Q: The target is a NadR/Ttd14 AAA domain-containing protein from Chloroflexota, possibly just one domain of it: MRVVLVGICGSGKTALARRLGRLGYEVRECGQEHSEVPHMWQVISRPDILIYLDASEPVVERRGQRHYVKRHVETQRRRLAHARAHCDLYIMTDDLTESEVLELALKFLSHYVPQKTLHLTDNP

The starting design is a 67-residue minibinder: GIKDKYKKLFFEHKDKFYDEFEYYFYDDNGKLPLSESKFKSDEAAFDYILKDEEIFIYLVYWFKYFF

The two are predicted to dock like this:
Amino acid sequence: MRVVLVGICGSGKTALARRLGRLGYEVRECGQEHSEVPHMWQVISRPDILIYLDASEPVVERRGQRHYVKRHVETQRRRLAHARAHCDLYIMTDDLTESEVLELALKFLSHYVPQKTLHLTDNP
Amino acid sequence: GIKDKYKKLFFEHKDKFYDEFEYYFYDDNGKLPLSESKFKSDEAAFDYILKDEEIFIYLVYWFKYFF
Repeated sequence: MRVVLVGICGSGKTALARRLGRLGYEVRECGQEHSEVPHMWQVISRPDILIYLDASEPVVERRGQRHYVKRHVETQRRRLAHARAHCDLYIMTDDLTESEVLELALKFLSHYVPQKTLHLTDNP
Repeated sequence: GIKDKYKKLFFEHKDKFYDEFEYYFYDDNGKLPLSESKFKSDEAAFDYILKDEEIFIYLVYWFKYFF
């Protein structure tokens, strides 16, 4: 099961991908925020599950994207509009830690892909 | 054939293609944008794109969407 992460620069995609990968998930980041082809994420990444990570301009600016925030956020959101409309999970990260974002992602993923080990132990 | 068509389109429109492409994908090390400056020539750049199925599909779909 392939998990794909999309979102504006500074939304935390890399951190979440790294942490999910350490837990054994097949996870990829997708650079949809850089493509004018709205559905390129579908063609290239072919996700089973699409997770959209979002952040407001002030938060992205504080996270170190300061120099280009105004010029890029509106363009990136436009490029991401198709992915936003088709995502399976949307997380607004403004008030969340990386651990809280991970917890939300794991809770969602547990409902879609039962772990084989948990399945064996849950069998009556 | 199909390779020759997309080679011609790439050479004619490479500047616009690179504006998006270099930030969508990174080089083999995954640390830097895949920029035009990495390649000795347009031919070398296209040969690199042809060798990576995912990157070639990106190029084909990008050009189909616009042209």

Where do they meet?

A: Mainly along target residues R28 to I44. The binder's first helix lies against target G31 and H34 to E36, its third covers V37 to H39, and both reach the hydrophobic M40 and I44. Every structure and outcome here is computed, with no assay behind it.

Q: Each round is compared with the parent sequence, the best design so far. Does F25->H/Y65->W hurt predicted binding?

A: Yes, badly, and no reliable pose remains. Binder F25 rests on target I44, and Y65 on V37, P38 and H39. Histidine may be too polar, or tryptophan too bulky.

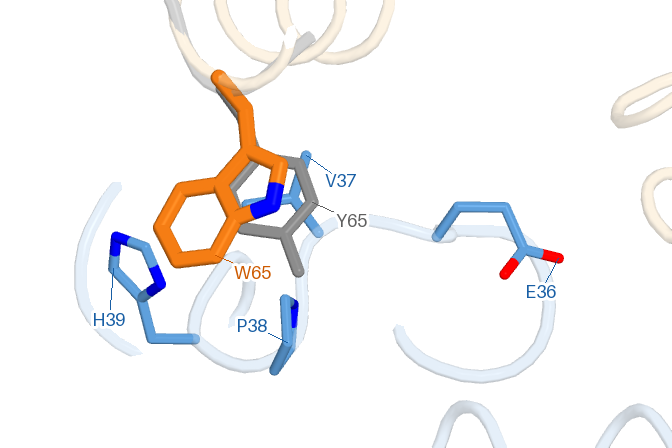
Y65->W near target E36 to H39, with the old side chain gray, the new one orange and target residues blue. In every panel, a dashed line is a polar contact in that particular model; the description keeps to bonds found in a majority of the models.

Q: Does E54->Q/I57->M/Y61->A tend to improve or spoil binding?

A: It is predicted to spoil it severely, leaving the pose uncertain. Binder E54 forms a salt bridge with target R28 and, like I57, touches I44, while Y61 covers M40 and V43. Losing both a charge and a ring plausibly costs too much.

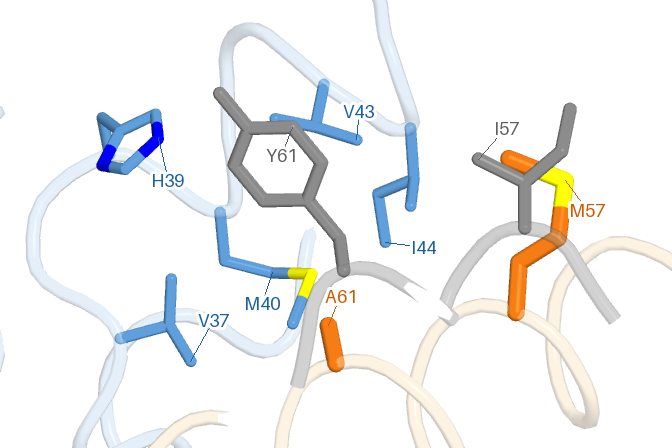
Y61->A and I57->M beside target M40, V43 and I44.

Q: D28->S/W62->F would impair recognition of the target. True?

A: True, predicted recognition falls sharply, with no dependable placement. Binder D28 has no steady target contact, but W62 lies on target V37 and M40. A smaller ring may cover them less well, though the loop substitution could also matter.

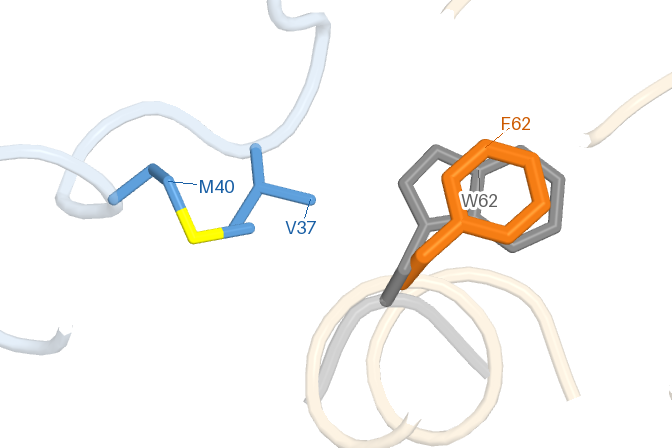
W62->F beside target V37 and M40.

Q: Y58->I/Y61->S/W62->L: keep or toss?

A: Toss; modelled binding is far worse and the docking is unresolved. All three binder rings touch target M40, with Y58 also reaching I44. Smaller side chains probably leave this patch poorly covered.

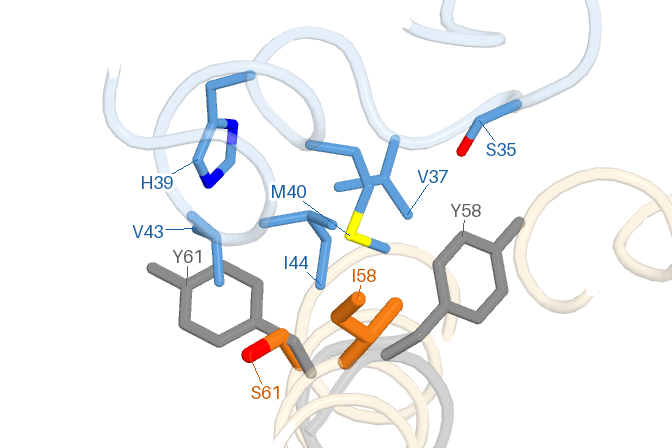
Y58->I and Y61->S near target M40, V43 and I44, overlaid on the parent's pose.

Q: Is binding stronger or weaker with E54->K/I57->M?

A: Much weaker, by prediction, with no settled pose. Lysine puts a positive charge where the binder pairs with target R28, which likely repels. Methionine also replaces a branched contact with target I44.

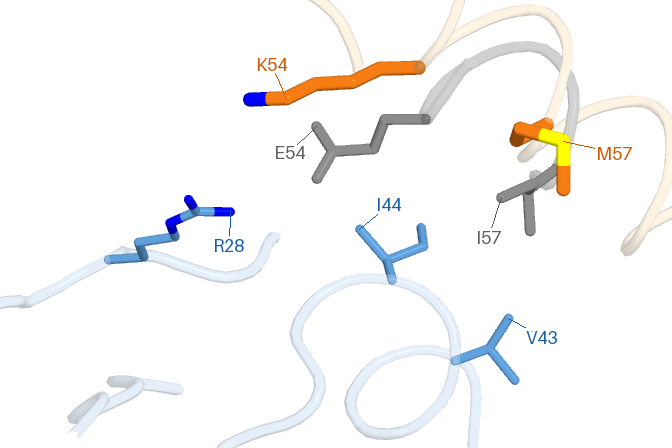
E54->K and I57->M near target R28, V43 and I44.

Q: Does Y23->P/Y65->Q/F66->R hurt?

A: Yes, computed binding drops steeply and the binder has no clear position. Its Y23 touches target H34, Y65 covers V37 to H39, and F66 grazes E36 and V37. Proline may disrupt the first helix, while the other substitutions trade rings for polar chains.

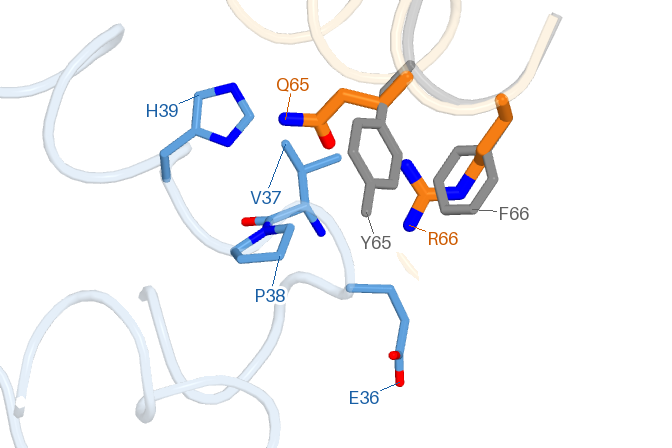
Y65->Q and F66->R near target E36 to H39, overlaid on the parent's pose.

Q: Does E20->W/Y61->L improve or spoil binding?

A: The prediction is far worse, without a trustworthy pose. Binder E20 sits near the like charge of target E36, but also hydrogen-bonds to its backbone. Tryptophan may forfeit that bond, and leucine may fit target M40 and V43 less well than tyrosine.

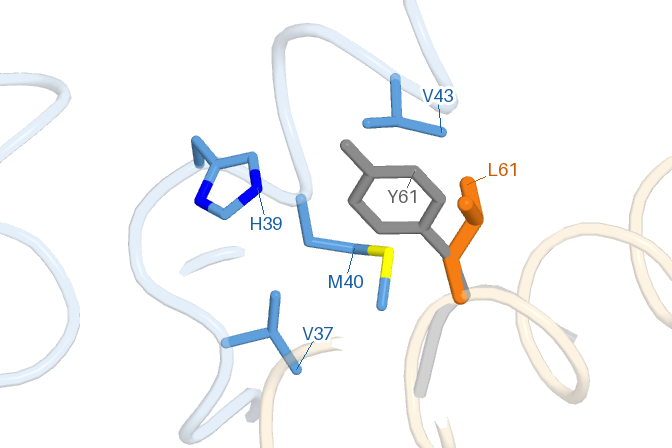
Y61->L beside target M40 and V43, overlaid on the parent's pose.

Q: E20->Q/Y24->I/Y65->L would impair recognition. True?

A: True, it is expected to suffer greatly, and the pose is undetermined. Binder Y24 lies against target G31, S35 and M40. Branched chains may not reproduce the flat packing of Y24 and Y65, and the charge on E20 goes too.

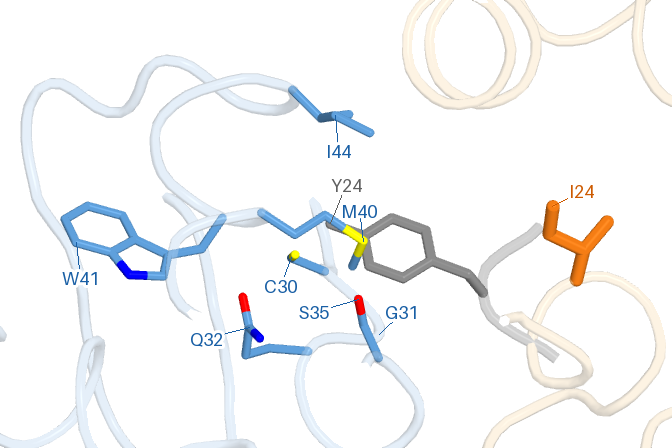
Y24->I near target G31, S35 and M40.

Q: E20->I/E54->D/F66->I: keep or toss?

A: Toss; predicted binding is much poorer, with no convincing arrangement. Isoleucine's side chain cannot hydrogen-bond to target E36, and aspartate may be too short for R28. The binder also loses the F66 ring's light contact.

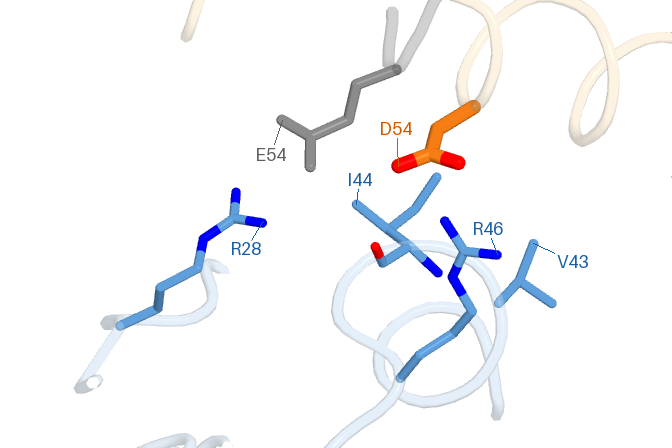
E54->D near target R28 and I44, overlaid on the parent's pose.

Q: Stronger or weaker with E20->D/E54->Q?

A: Far weaker in the model, which cannot place the binder reliably. Even these mild substitutions shorten the reach toward target E36 and remove the charge facing R28, so length and charge may both matter.

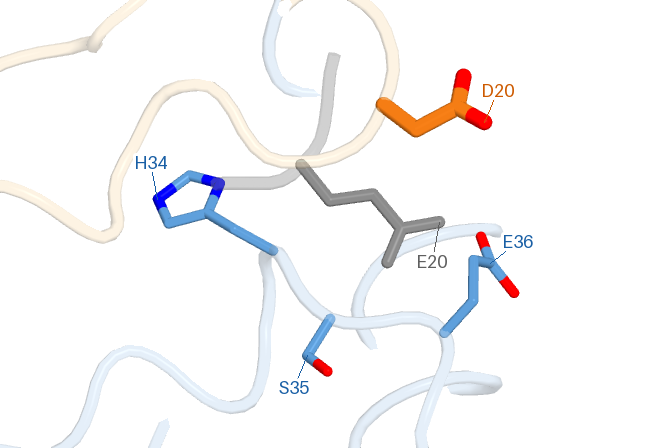
E20->D beside target H34, S35 and E36.

Q: Does E20->I/F25->Y/Y65->F hurt?

A: Yes, heavily, in a prediction with no firm pose. Besides losing the side-chain bond to target E36, the binder gains a hydroxyl near hydrophobic I44 and loses one near V37 to H39. Any of these could contribute.

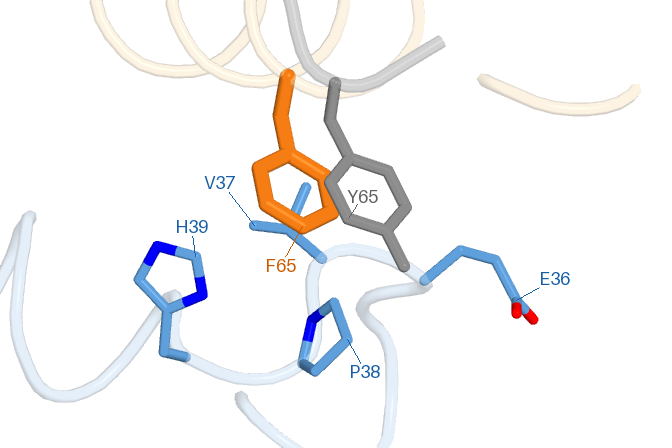
Y65->F beside target E36 to H39.

Q: Does E20->Q/E54->R tend to improve or spoil things?

A: It greatly spoils expected binding, and the placement is doubtful. Arginine probably repels target R28. Glutamine removes the like charge beside target E36, but any benefit is invisible in this pairing.

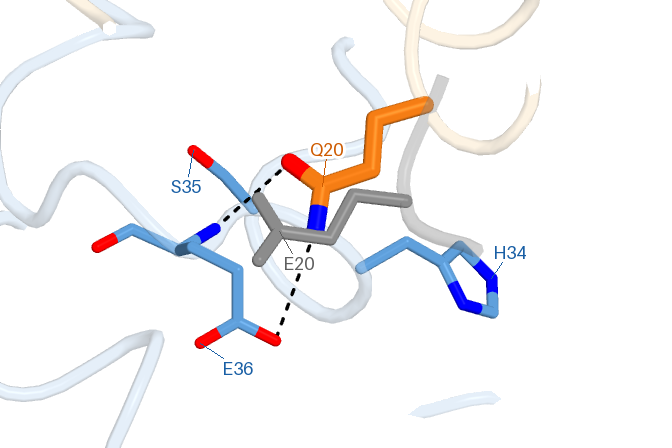
E20->Q beside target H34, S35 and E36.

Q: F21->M/D27->S would impair recognition. True?

A: Not true; predicted recognition improves, and this becomes the parent sequence. Neither old residue contacts the target steadily, nor does M21, while S27 brushes target T14 and E29. Elsewhere, binder Y24 gains target C30, Y58 packs against and hydrogen-bonds to S35, and E54 loses I44. Removing a negative charge near target E29 may let the binder settle closer, though M21 could contribute indirectly.

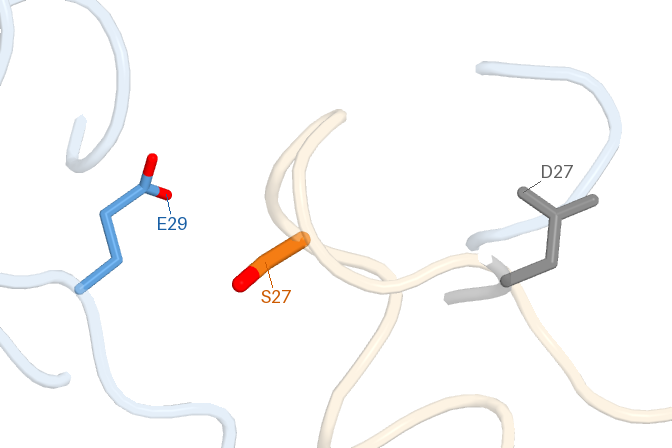
D27->S near target E29, with the old binder overlaid on the new pose.

Q: D19->L/E20->I/Y26->L: keep or toss?

A: Toss; computed binding is far worse, with no assured pose. In this parent, binder D19 makes a salt bridge and a backbone hydrogen bond with target R71, E20 bonds to E36, and Y26 touches Y68. Hydrocarbon side chains cannot replace the acids' polar contacts, which may explain the drop.

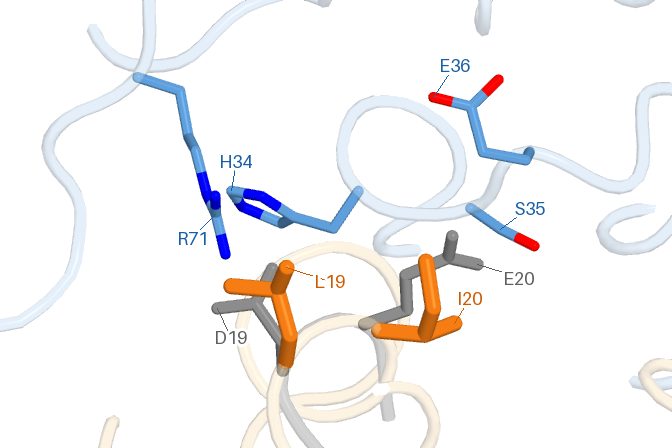
E20->I and D19->L near target E36 and R71, overlaid on the parent's pose.

Q: Stronger or weaker with Y24->W/Y58->L?

A: Predicted to be much weaker, and the docking is unclear. Binder Y24 nestles among target C30 to Q32, S35, M40 and I44, where tryptophan may be too large. Leucine also lacks the hydroxyl that Y58 can offer target S35.

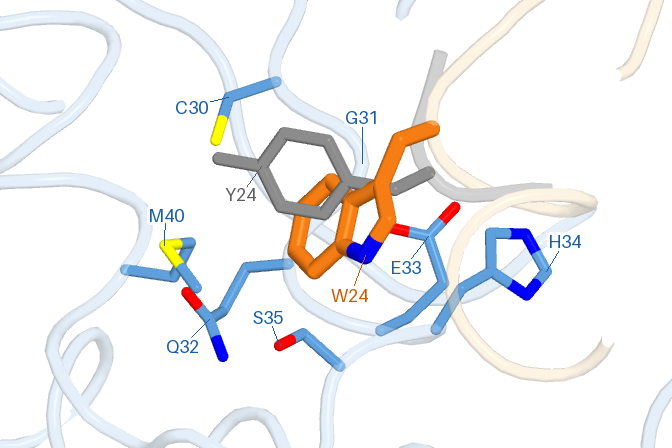
Y24->W near target C30 to S35 and M40, overlaid on the parent's pose.

Q: Does Y24->R/I57->A/Y61->F hurt?

A: Yes, modelled binding falls a long way, leaving no credible pose. Arginine brings a charge toward target M40 and I44, and alanine offers I44 less surface. Both look costly, so the subtler Y61->F cannot be judged.

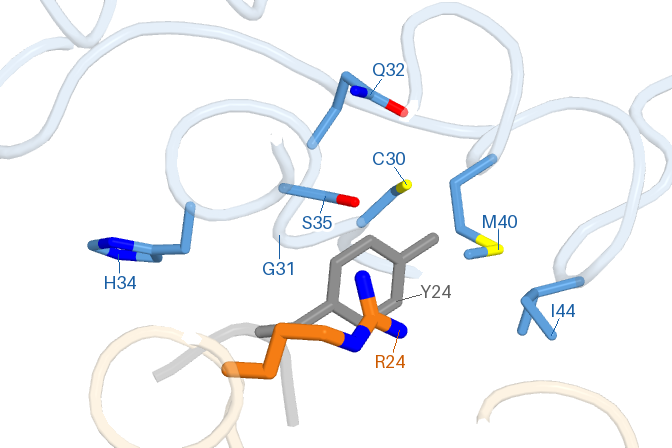
Y24->R near target G31, M40 and I44, overlaid on the parent's pose.

Q: Does Y26->F/E54->K/Y58->L improve or spoil binding?

A: It spoils it badly in the prediction, and the pose is ill defined. The charge facing target R28 is reversed and the side-chain bond to S35 is removed, either of which could suffice. The effect of F26 near target Y68 is unknown.

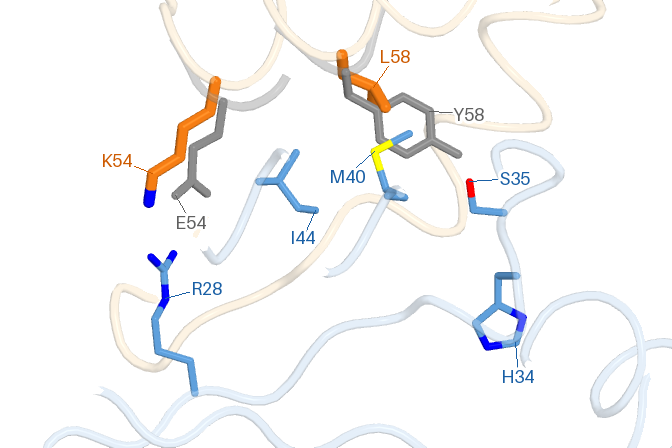
Y58->L and E54->K near target R28, S35, M40 and I44.

Q: D19->P/E20->D/F66->I would impair recognition. True?

A: True, predicted recognition is far worse. Binder P19 loses target R71, D20 loses E36 and only skims H34, and I66 lets go of E36. Binder Y58 also loses target S35 and I44. Proline in the helix and a shorter acid may together unseat the binder.

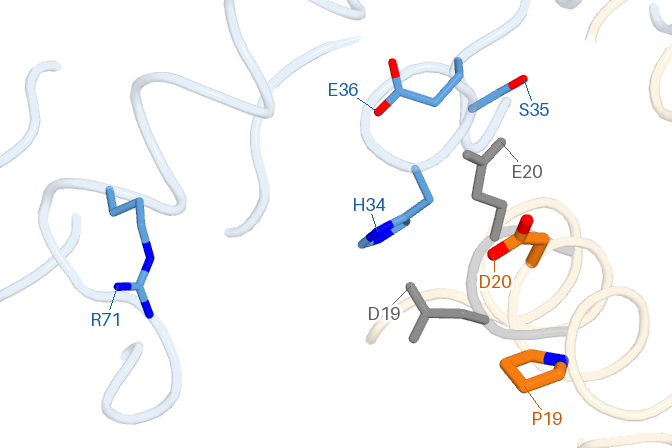
E20->D and D19->P near target H34 to E36 and R71.

Q: G1->S/Y23->G/Y24->F: keep or toss?

A: Keep; predicted binding improves, making this the parent sequence. Binder position 1 stays clear of the target, and G23 only grazes target G31 and H34. F24 gives up target S35 but gains W41 and a backbone-to-backbone hydrogen bond with G31. Binder Y26 now lies against target K13 and E29, hydrogen-bonding to the latter. Shedding a neighboring ring and a hydroxyl may let F24 sit deeper, but the credit cannot be divided.

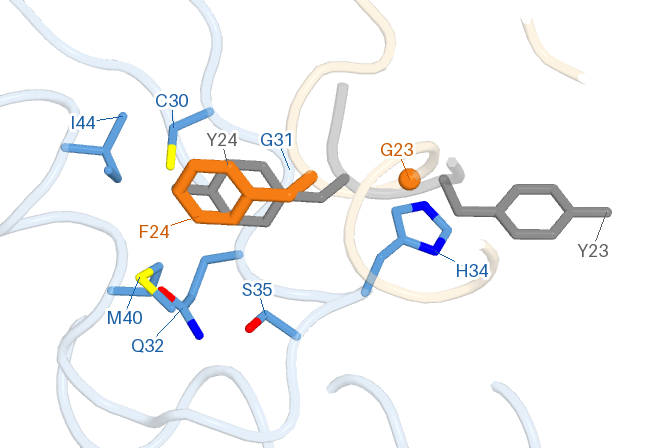
Y24->F and Y23->G near target C30 to Q32, H34, M40 and I44.

Q: Which design is best overall?

A: The one carrying G1->S/F21->M/Y23->G/Y24->F/D27->S, predicted to bind far better than the start, with a confidently modelled interface: SIKDKYKKLFFEHKDKFYDEMEGFFYSDNGKLPLSESKFKSDEAAFDYILKDEEIFIYLVYWFKYFF

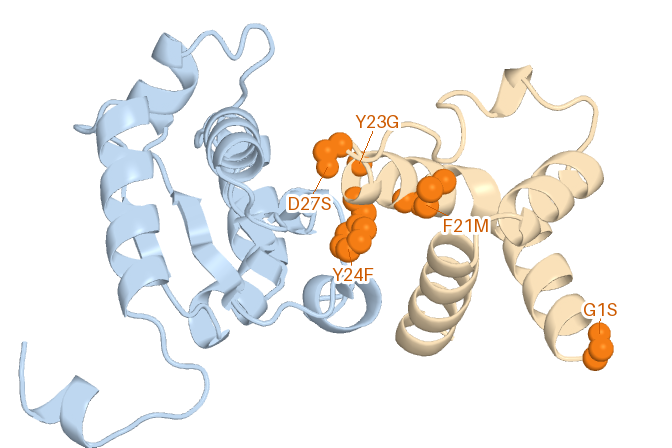
The final complex, with the target pale blue, the binder pale orange and side chains that differ from the start as orange spheres.

Q: What does this target want from a binder?

A: The predictions favor hydrophobic cover for target V37, P38, M40, V43 and I44, supplied by binder F25, I57, Y58, Y61, W62 and Y65, with F24 tucked between target G31 and W41. Around that, they favor full-length glutamates at binder 20 and 54, for the target's E36 backbone and R28, and a tyrosine at 58 for S35. The binder loop works best with Y26 and a small, neutral S27 hydrogen-bonding to target E29, and D28 pairing with R28. Binder position 23 tolerates glycine.

They disfavor positive charge at binder 54, prolines in the first helix, bulkier or charged residues at 24, and stripping rings from the third helix. Every substitution comes in a combination, so each of these preferences is an inference.